The surface this antibody Fv covers on its target, an SH3 domain-containing protein from Arenimonas, is mostly loops with a few strand residues, mixing hydrophobic, polar and charged side chains.

Target sequence: MSTLKAINATVTGSQEGPDAIPLTLKPGDVVHVRHPHPDRPGYVWAEDGQLSAGWMPMDLVDTNAGQPQARAEYCSAELTVSPGDTVRLIWEDPAHGACWCEDRHSERGWIRNEHLRFEVPKD

Starting design: VH: EVQLVQSGAEVKKPGSSVKVSCKASGGTFSANPLSWVRQAPGQGLEWMGVIDPKNDFTNYAQKFQGRVTITADESTSTAYMELSSLRSEDTAVYYCARNGDNTPAFAYWGQGTLVTVSS VL: NFMLTQPHSVSESPGKTVTISCTRSSGDIDDAYIQWYQQRPGSAPTTVIYEDNQRPSGVPDRFSGSIDSSSNSASLTISGLKTEDEADYYCQSFDKPTRVFVFGGGTKLTVL

Structure prediction before any mutation:
Amino acid sequence: MSTLKAINATVTGSQEGPDAIPLTLKPGDVVHVRHPHPDRPGYVWAEDGQLSAGWMPMDLVDTNAGQPQARAEYCSAELTVSPGDTVRLIWEDPAHGACWCEDRHSERGWIRNEHLRFEVPKD
Amino acid sequence: EVQLVQSGAEVKKPGSSVKVSCKASGGTFSANPLSWVRQAPGQGLEWMGVIDPKNDFTNYAQKFQGRVTITADESTSTAYMELSSLRSEDTAVYYCARNGDNTPAFAYWGQGTLVTVSS
Amino acid sequence: NFMLTQPHSVSESPGKTVTISCTRSSGDIDDAYIQWYQQRPGSAPTTVIYEDNQRPSGVPDRFSGSIDSSSNSASLTISGLKTEDEADYYCQSFDKPTRVFVFGGGTKLTVL
Repeated sequence: MSTLKAINATVTGSQEGPDAIPLTLKPGDVVHVRHPHPDRPGYVWAEDGQLSAGWMPMDLVDTNAGQPQARAEYCSAELTVSPGDTVRLIWEDPAHGACWCEDRHSERGWIRNEHLRFEVPKD
Repeated sequence: EVQLVQSGAEVKKPGSSVKVSCKASGGTFSANPLSWVRQAPGQGLEWMGVIDPKNDFTNYAQKFQGRVTITADESTSTAYMELSSLRSEDTAVYYCARNGDNTPAFAYWGQGTLVTVSS
Repeated sequence: NFMLTQPHSVSESPGKTVTISCTRSSGDIDDAYIQWYQQRPGSAPTTVIYEDNQRPSGVPDRFSGSIDSSSNSASLTISGLKTEDEADYYCQSFDKPTRVFVFGGGTKLTVL
């Protein structure tokens, strides 16, 4: 569990967020599943049928309801980061190997754990 | 059940600006994007821009970039389109159109507003 | 951005079938959904096909939509033509990189 976690982390790998308006989904929202992610098993490109799209864990898609739907709240935003950047960790998602972070411009989004090195917390 | 009602016809001189309103009723105003589409006499539909309050997003067709401003007032459920530096070629019927839930389709259209630009 | 090209006009007799094409100039037709709108004179457009091949409630099943990836085009097919189908028809798509909606040039359907 995460009682106290690193306030900051250093980015150790490059990541570019998709050029799309991020999904912001609630349980039951219809999603249009397009294709799997080429490099992340279990992720699919999903669209809300309007202006938003993004990479989404397939385990958050409920296919039993006729049209596929979100099972839970989900925001697909991904931060664009470069090695050496400092970001603030907001929470971790161990099931999907990513952290929800905030960059120096106050933008929020996912960063993959493989691109992060956690700093030691201050007293 | 969603209805879009636009402001009345306008006659404008070249070089002026026009601001057309589109009042929505039914449904949740901020839930779906709203576009402005114009149609010059005898011509096809031409998309001008979109406002998406849910995502705090506005975008315009390149042709209108710099001349068009689309805004929304959620408290009155009203969208606005302002087109500046009017020319005779801007004479058209201007429609507001709103996406249906979870669809790229413009499911709801206003009745249209004729803007005439005469020299 | 891309363009959507439609034939300027088509005509056909009542009871017959017409197909209206919509060809995308660059990028893949499959990149985004295709919508079709009907516009009668003096009226706002109405949706007859959305998401490539879906019909809104109230649209007769003689209206159908299809995608042909090999020709990079979409088609609206109207079978059992009726005089009330005489209208202008527009296809529409979305350009994802620039986040704009794109209409085709429109097709005037005459039923004689």

Binder residues are marked HC (heavy chain) or LC (light chain) and numbered sequentially along each chain; unmarked residues belong to the target. Every structure and change in binding here is a computed prediction rather than a measurement.

## Candidate 1: LC Lys96

Problem: LC Lys96 forms a salt bridge with Glu47 but sits near the positive Arg34. What does lysine 96 to phenylalanine do?

Solution: It is predicted to strengthen binding greatly, and joins the working design. The ring packs against Ala20, Glu47, Leu51 and Ala53, probably replacing charge repulsion with hydrophobic contact. Elsewhere, HC Thr103 gains a backbone hydrogen bond with Gly49, LC Tyr33 meets Arg34 and LC Pro97 meets Asp19, while HC Asn55 leaves Ile21.

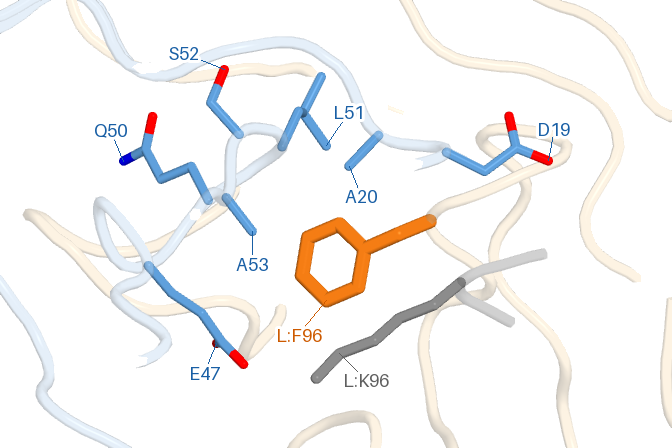
LC lysine 96 (gray) to phenylalanine (orange), with target residues in blue, including Ala20, Glu47, Leu51 and Ala53. The close-ups each come from a single predicted structure, whose polar contacts are dashed; the description keeps to bonds found in a majority of the models.

## Candidate 2: HC Asn102

Problem: HC Asn102 rests against Val30 and makes a backbone hydrogen bond with His32. How does asparagine 102 to threonine fare?

Solution: It scores far below the working design, and the complex cannot be modelled reliably. The loop may depend on asparagine's particular shape and polarity.

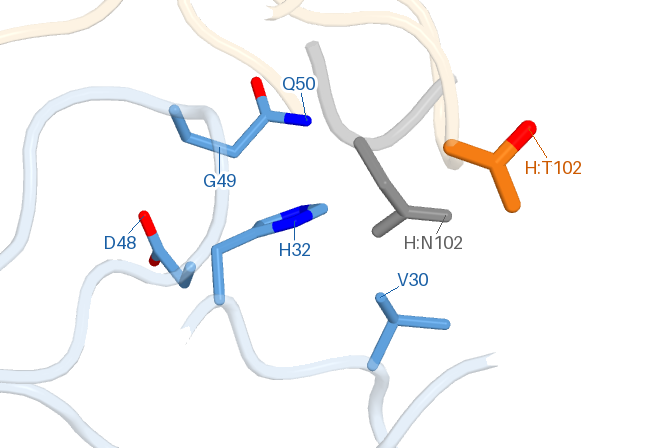
HC asparagine 102 to threonine, near Val30 and His32.

## Candidate 3: LC Phe94

Problem: LC Phe94 is among several residues surrounding Leu51. What follows from phenylalanine 94 to isoleucine?

Solution: The mutation is computed to be highly unfavorable. No dependable binding arrangement emerges; perhaps the shorter side chain cannot cover Leu51.

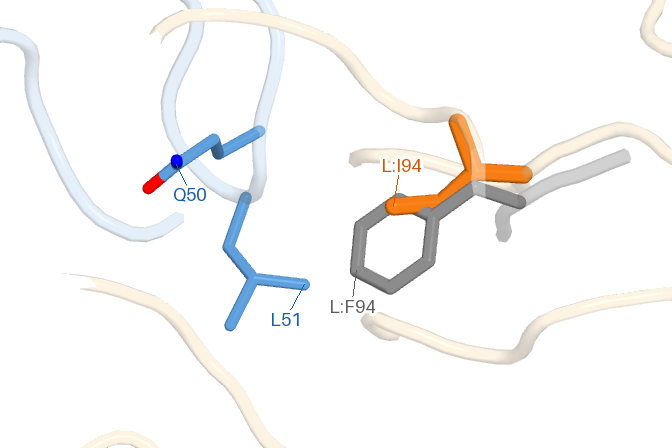
LC phenylalanine 94 to isoleucine, near Gln50 and Leu51.

## Candidate 4: HC Asn102

Problem: What about HC asparagine 102 to leucine, a nonpolar residue of similar size, at the contact with Val30 and His32?

Solution: Binding is predicted to weaken sharply. The binder's placement becomes uncertain, suggesting that size alone cannot substitute for the amide.

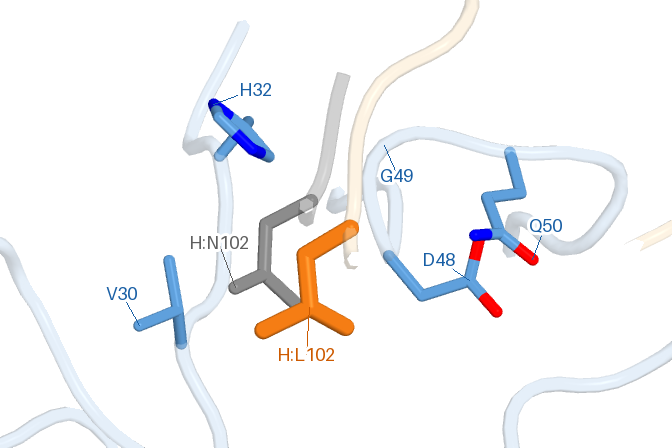
HC asparagine 102 to leucine, near Val30 and His32.

## Candidate 5: LC Arg99

Problem: LC Arg99 lies against the nonpolar Ala20 and Ile21. What does arginine 99 to leucine do?

Solution: It scores far below the working design. Leucine keeps only Ile21, although LC Ala32 gains a backbone hydrogen bond with Arg34. This position may prefer a side chain with a polar end.

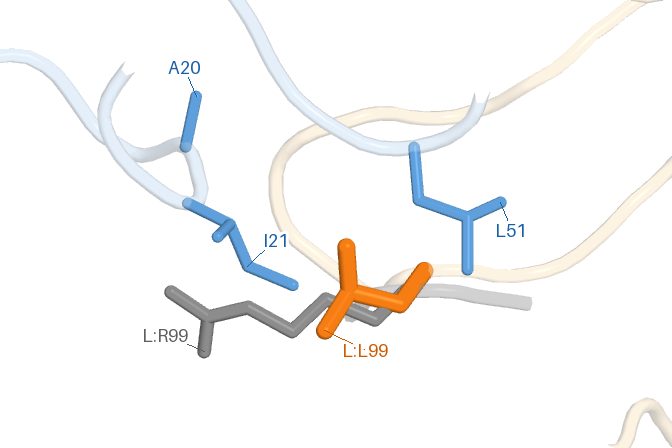
LC arginine 99 to leucine, near Ala20, Ile21 and Leu51.

## Candidate 6: LC Phe94

Problem: LC phenylalanine 94 to serine swaps a ring touching Leu51 for a small polar group. What happens?

Solution: A large weakening of binding is predicted, with no reliable structure. Together with isoleucine, this suggests that covering Leu51 from here takes a large ring.

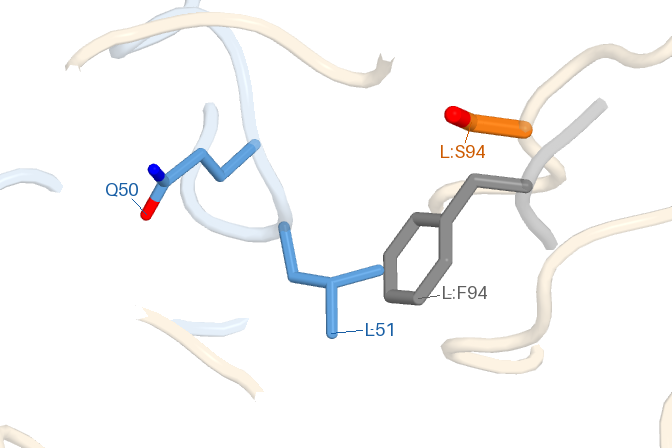
LC phenylalanine 94 to serine, near Gln50 and Leu51.

## Candidate 7: LC Asp30 and Arg99

Problem: LC Asp30 makes a backbone hydrogen bond with Arg34, and LC Arg99 touches Ala20 and Ile21. How do aspartate 30 to glycine and arginine 99 to histidine fare together?

Solution: The pair scores above the working design, and both are kept. Glycine preserves the backbone bond, while histidine touches Ile21 alone, as leucine does. These contacts do not explain the gain, and neither mutation can be credited separately.

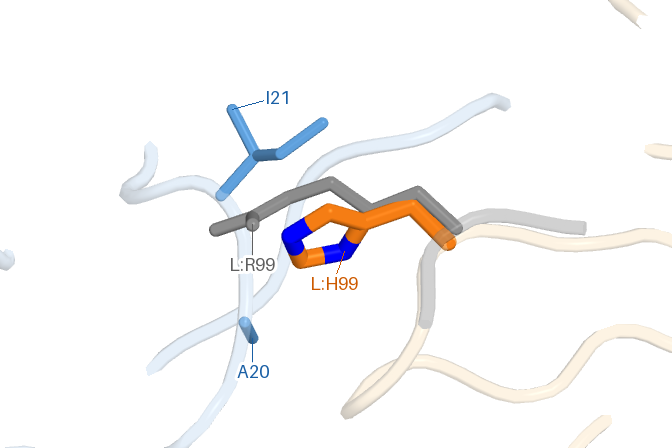
LC arginine 99 to histidine, near Ala20 and Ile21.

## Candidate 8: LC Tyr33

Problem: LC Tyr33 hydrogen bonds to His32 and leans on both His32 and Arg34. What comes of tyrosine 33 to lysine?

Solution: It is computed to be strongly unfavorable. Lysine loses His32 and sets a positive charge against Arg34, both likely costs.

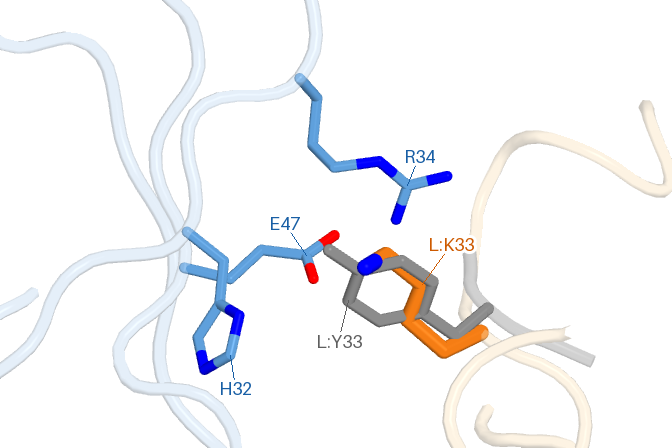
LC tyrosine 33 to lysine, near His32, Arg34 and Glu47.

## Candidate 9: HC Thr103 and Pro104

Problem: HC Thr103 bonds backbone to backbone with Gly49, which HC Pro104 also touches. What if threonine 103 to isoleucine accompanies proline 104 to serine?

Solution: The candidate scores far below the working design, and its position on the target is unresolved. Losing proline's rigidity may loosen the loop, but either mutation could be responsible.

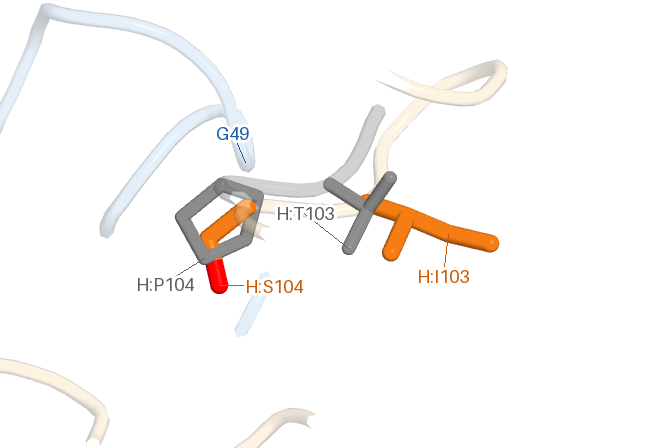
HC threonine 103 to isoleucine and proline 104 to serine, near Gly49.

## Candidate 10: LC Phe96

Problem: LC Phe96 contacts Ala20, Glu47, Leu51 and Ala53. How does phenylalanine 96 to isoleucine compare?

Solution: It is predicted to weaken binding greatly. Isoleucine keeps the other contacts but misses Leu51, and LC Pro97 parts from Asp19. The ring's reach seems to matter beyond simple hydrophobicity.

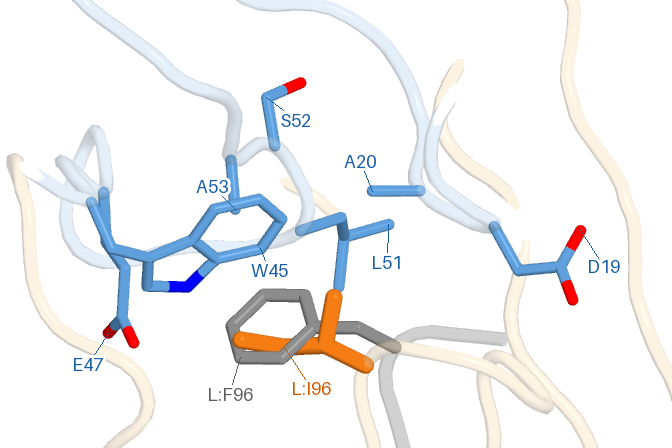
LC phenylalanine 96 to isoleucine, near Ala20, Glu47, Leu51 and Ala53.

## Candidate 11: HC Pro104 and LC Pro97

Problem: HC Pro104 sits on Gly49, and LC Pro97 on Asp19. What results from combining HC proline 104 to leucine with LC proline 97 to tyrosine?

Solution: The combination is computed to be unfavorable. Leucine shifts to Gln50, while tyrosine stays on Asp19. Either loop may miss its proline's stiffness.

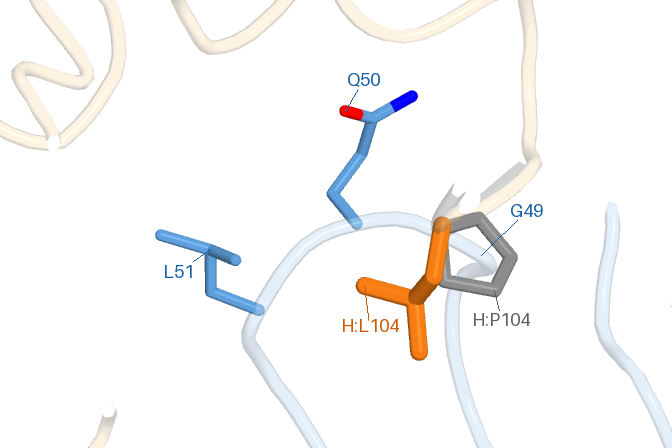
HC proline 104 to leucine, near Gly49, Gln50 and Leu51.

## Candidate 12: LC Tyr33

Problem: LC tyrosine 33 to arginine replaces the ring that touches His32 and Arg34. What is the effect?

Solution: It scores below the working design. Like lysine, arginine loses His32 and brings a like charge to Arg34, but a salt bridge with Glu47 may explain its milder penalty.

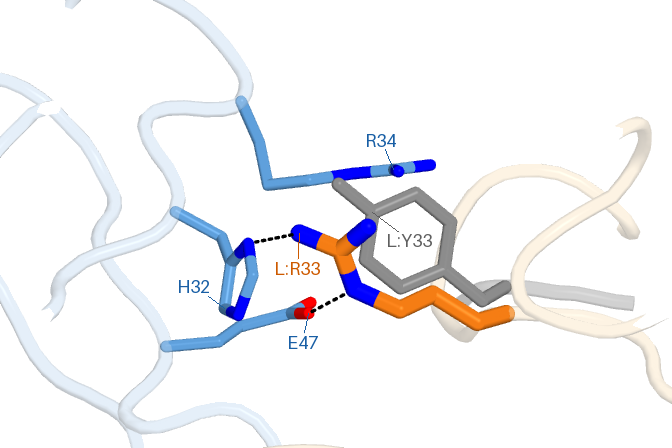
LC tyrosine 33 to arginine, near His32, Arg34 and Glu47.

## Candidate 13: LC Ala32

Problem: LC Ala32 only grazes Arg34 and Glu47. What does alanine 32 to tyrosine bring?

Solution: Predicted binding weakens sharply. Tyrosine merely brushes Arg34, so the contacts leave this drop unexplained.

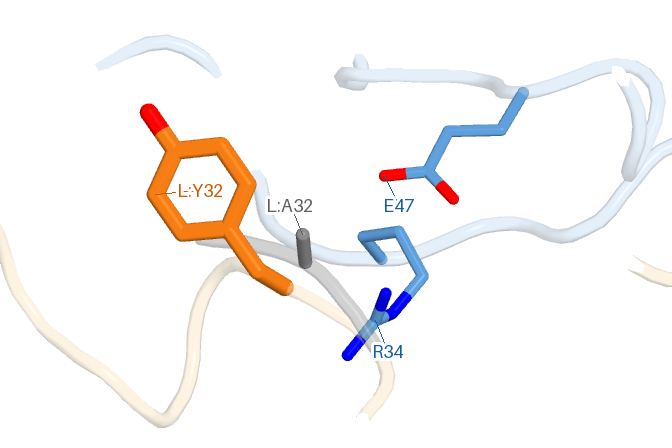
LC alanine 32 to tyrosine, near Arg34 and Glu47.

## Candidate 14: HC Ala31

Problem: HC Ala31 makes glancing contact with Gln50. How does alanine 31 to leucine fare?

Solution: It scores about level with the working design and is not kept. Leucine finds no lasting contact, probably explaining the indifference, although HC Lys54 gains a salt bridge with Asp48.

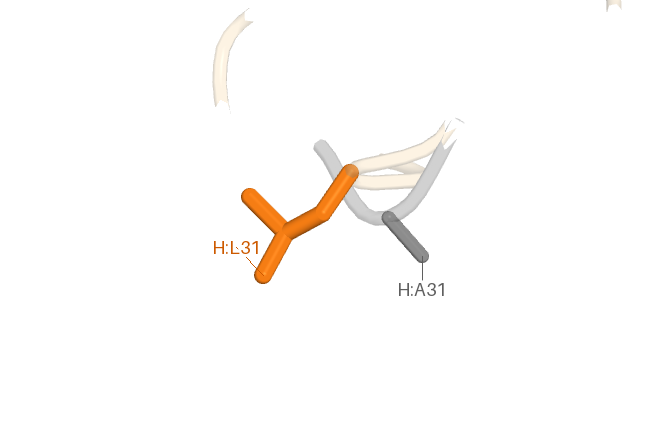
HC alanine 31 to leucine, with no target residue close enough to draw.

## Candidate 15: HC Pro104

Problem: What does HC proline 104 to leucine do alone, at the Gly49 contact?

Solution: It is predicted to weaken binding. Leucine moves onto Leu51, and LC Tyr33 loses its hydrogen bond with His32. Both candidates with this leucine give up the packing on Gly49, which compact proline probably fits better.

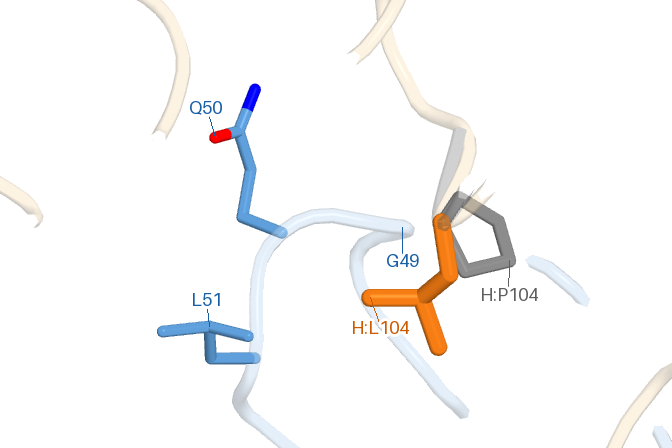
HC proline 104 to leucine, beside Gly49, Gln50 and Leu51.

## Candidate 16: HC Asn55

Problem: HC Asn55 has no consistent target contact in the working design. What about asparagine 55 to lysine?

Solution: The mutation is computed to be favorable and enters the working design. Lysine forms a salt bridge with Asp48, its length and positive charge likely supplying what asparagine lacks.

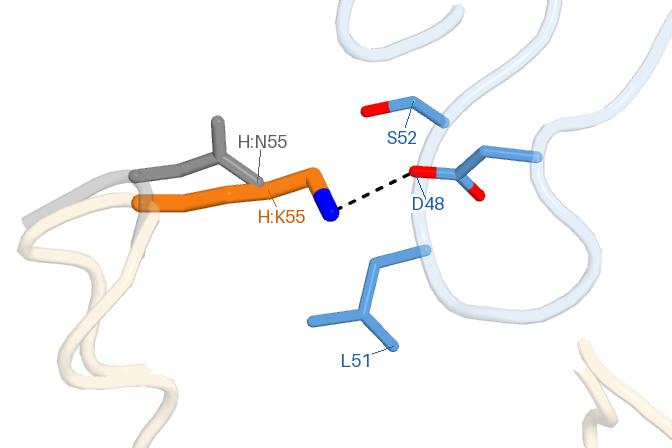
HC asparagine 55 to lysine, near Asp48, Leu51 and Ser52.

## Candidate 17: HC Asn102

Problem: HC Asn102 still contacts Val30 and His32. What follows from asparagine 102 to lysine?

Solution: It scores far below the working design. The Val30 packing and His32 backbone bond both survive, so contacts do not account for the loss.

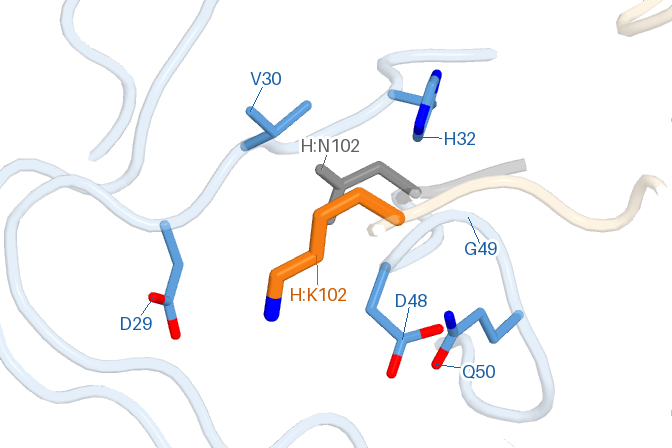
HC asparagine 102 to lysine, near Asp29, Val30 and His32.

## What this target wants

The best design carries LC lysine 96 to phenylalanine, LC aspartate 30 to glycine, LC arginine 99 to histidine and HC asparagine 55 to lysine. It is predicted to bind far more strongly than the start.

Final design: VH: EVQLVQSGAEVKKPGSSVKVSCKASGGTFSANPLSWVRQAPGQGLEWMGVIDPKKDFTNYAQKFQGRVTITADESTSTAYMELSSLRSEDTAVYYCARNGDNTPAFAYWGQGTLVTVSS VL: NFMLTQPHSVSESPGKTVTISCTRSSGDIGDAYIQWYQQRPGSAPTTVIYEDNQRPSGVPDRFSGSIDSSSNSASLTISGLKTEDEADYYCQSFDFPTHVFVFGGGTKLTVL

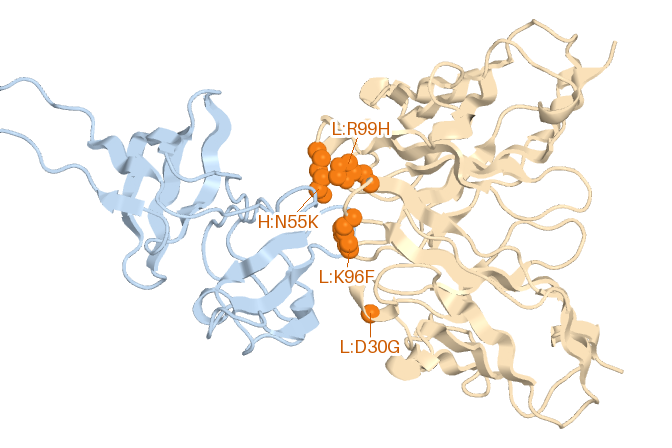
The final complex, with the target pale blue, the binder pale orange and the mutated side chains as orange spheres.

The predictions favor aromatic rings around Leu51, especially phenylalanine at LC 94 and LC 96; HC Phe57 and LC Phe101 also pack there but are untested. They favor tyrosine at LC 33 against His32 and Arg34, asparagine at HC 102 beside Val30, proline at HC 104 against Gly49, and lysine at HC 55 to reach Asp48. LC Gly30 and LC His99 are supported only as a pair.

The same predictions argue against smaller side chains at LC 94 or LC 96, positive charge beside Arg34, a bulky ring at LC 32, leucine at LC 99, and replacing HC Asn102 or HC Pro104.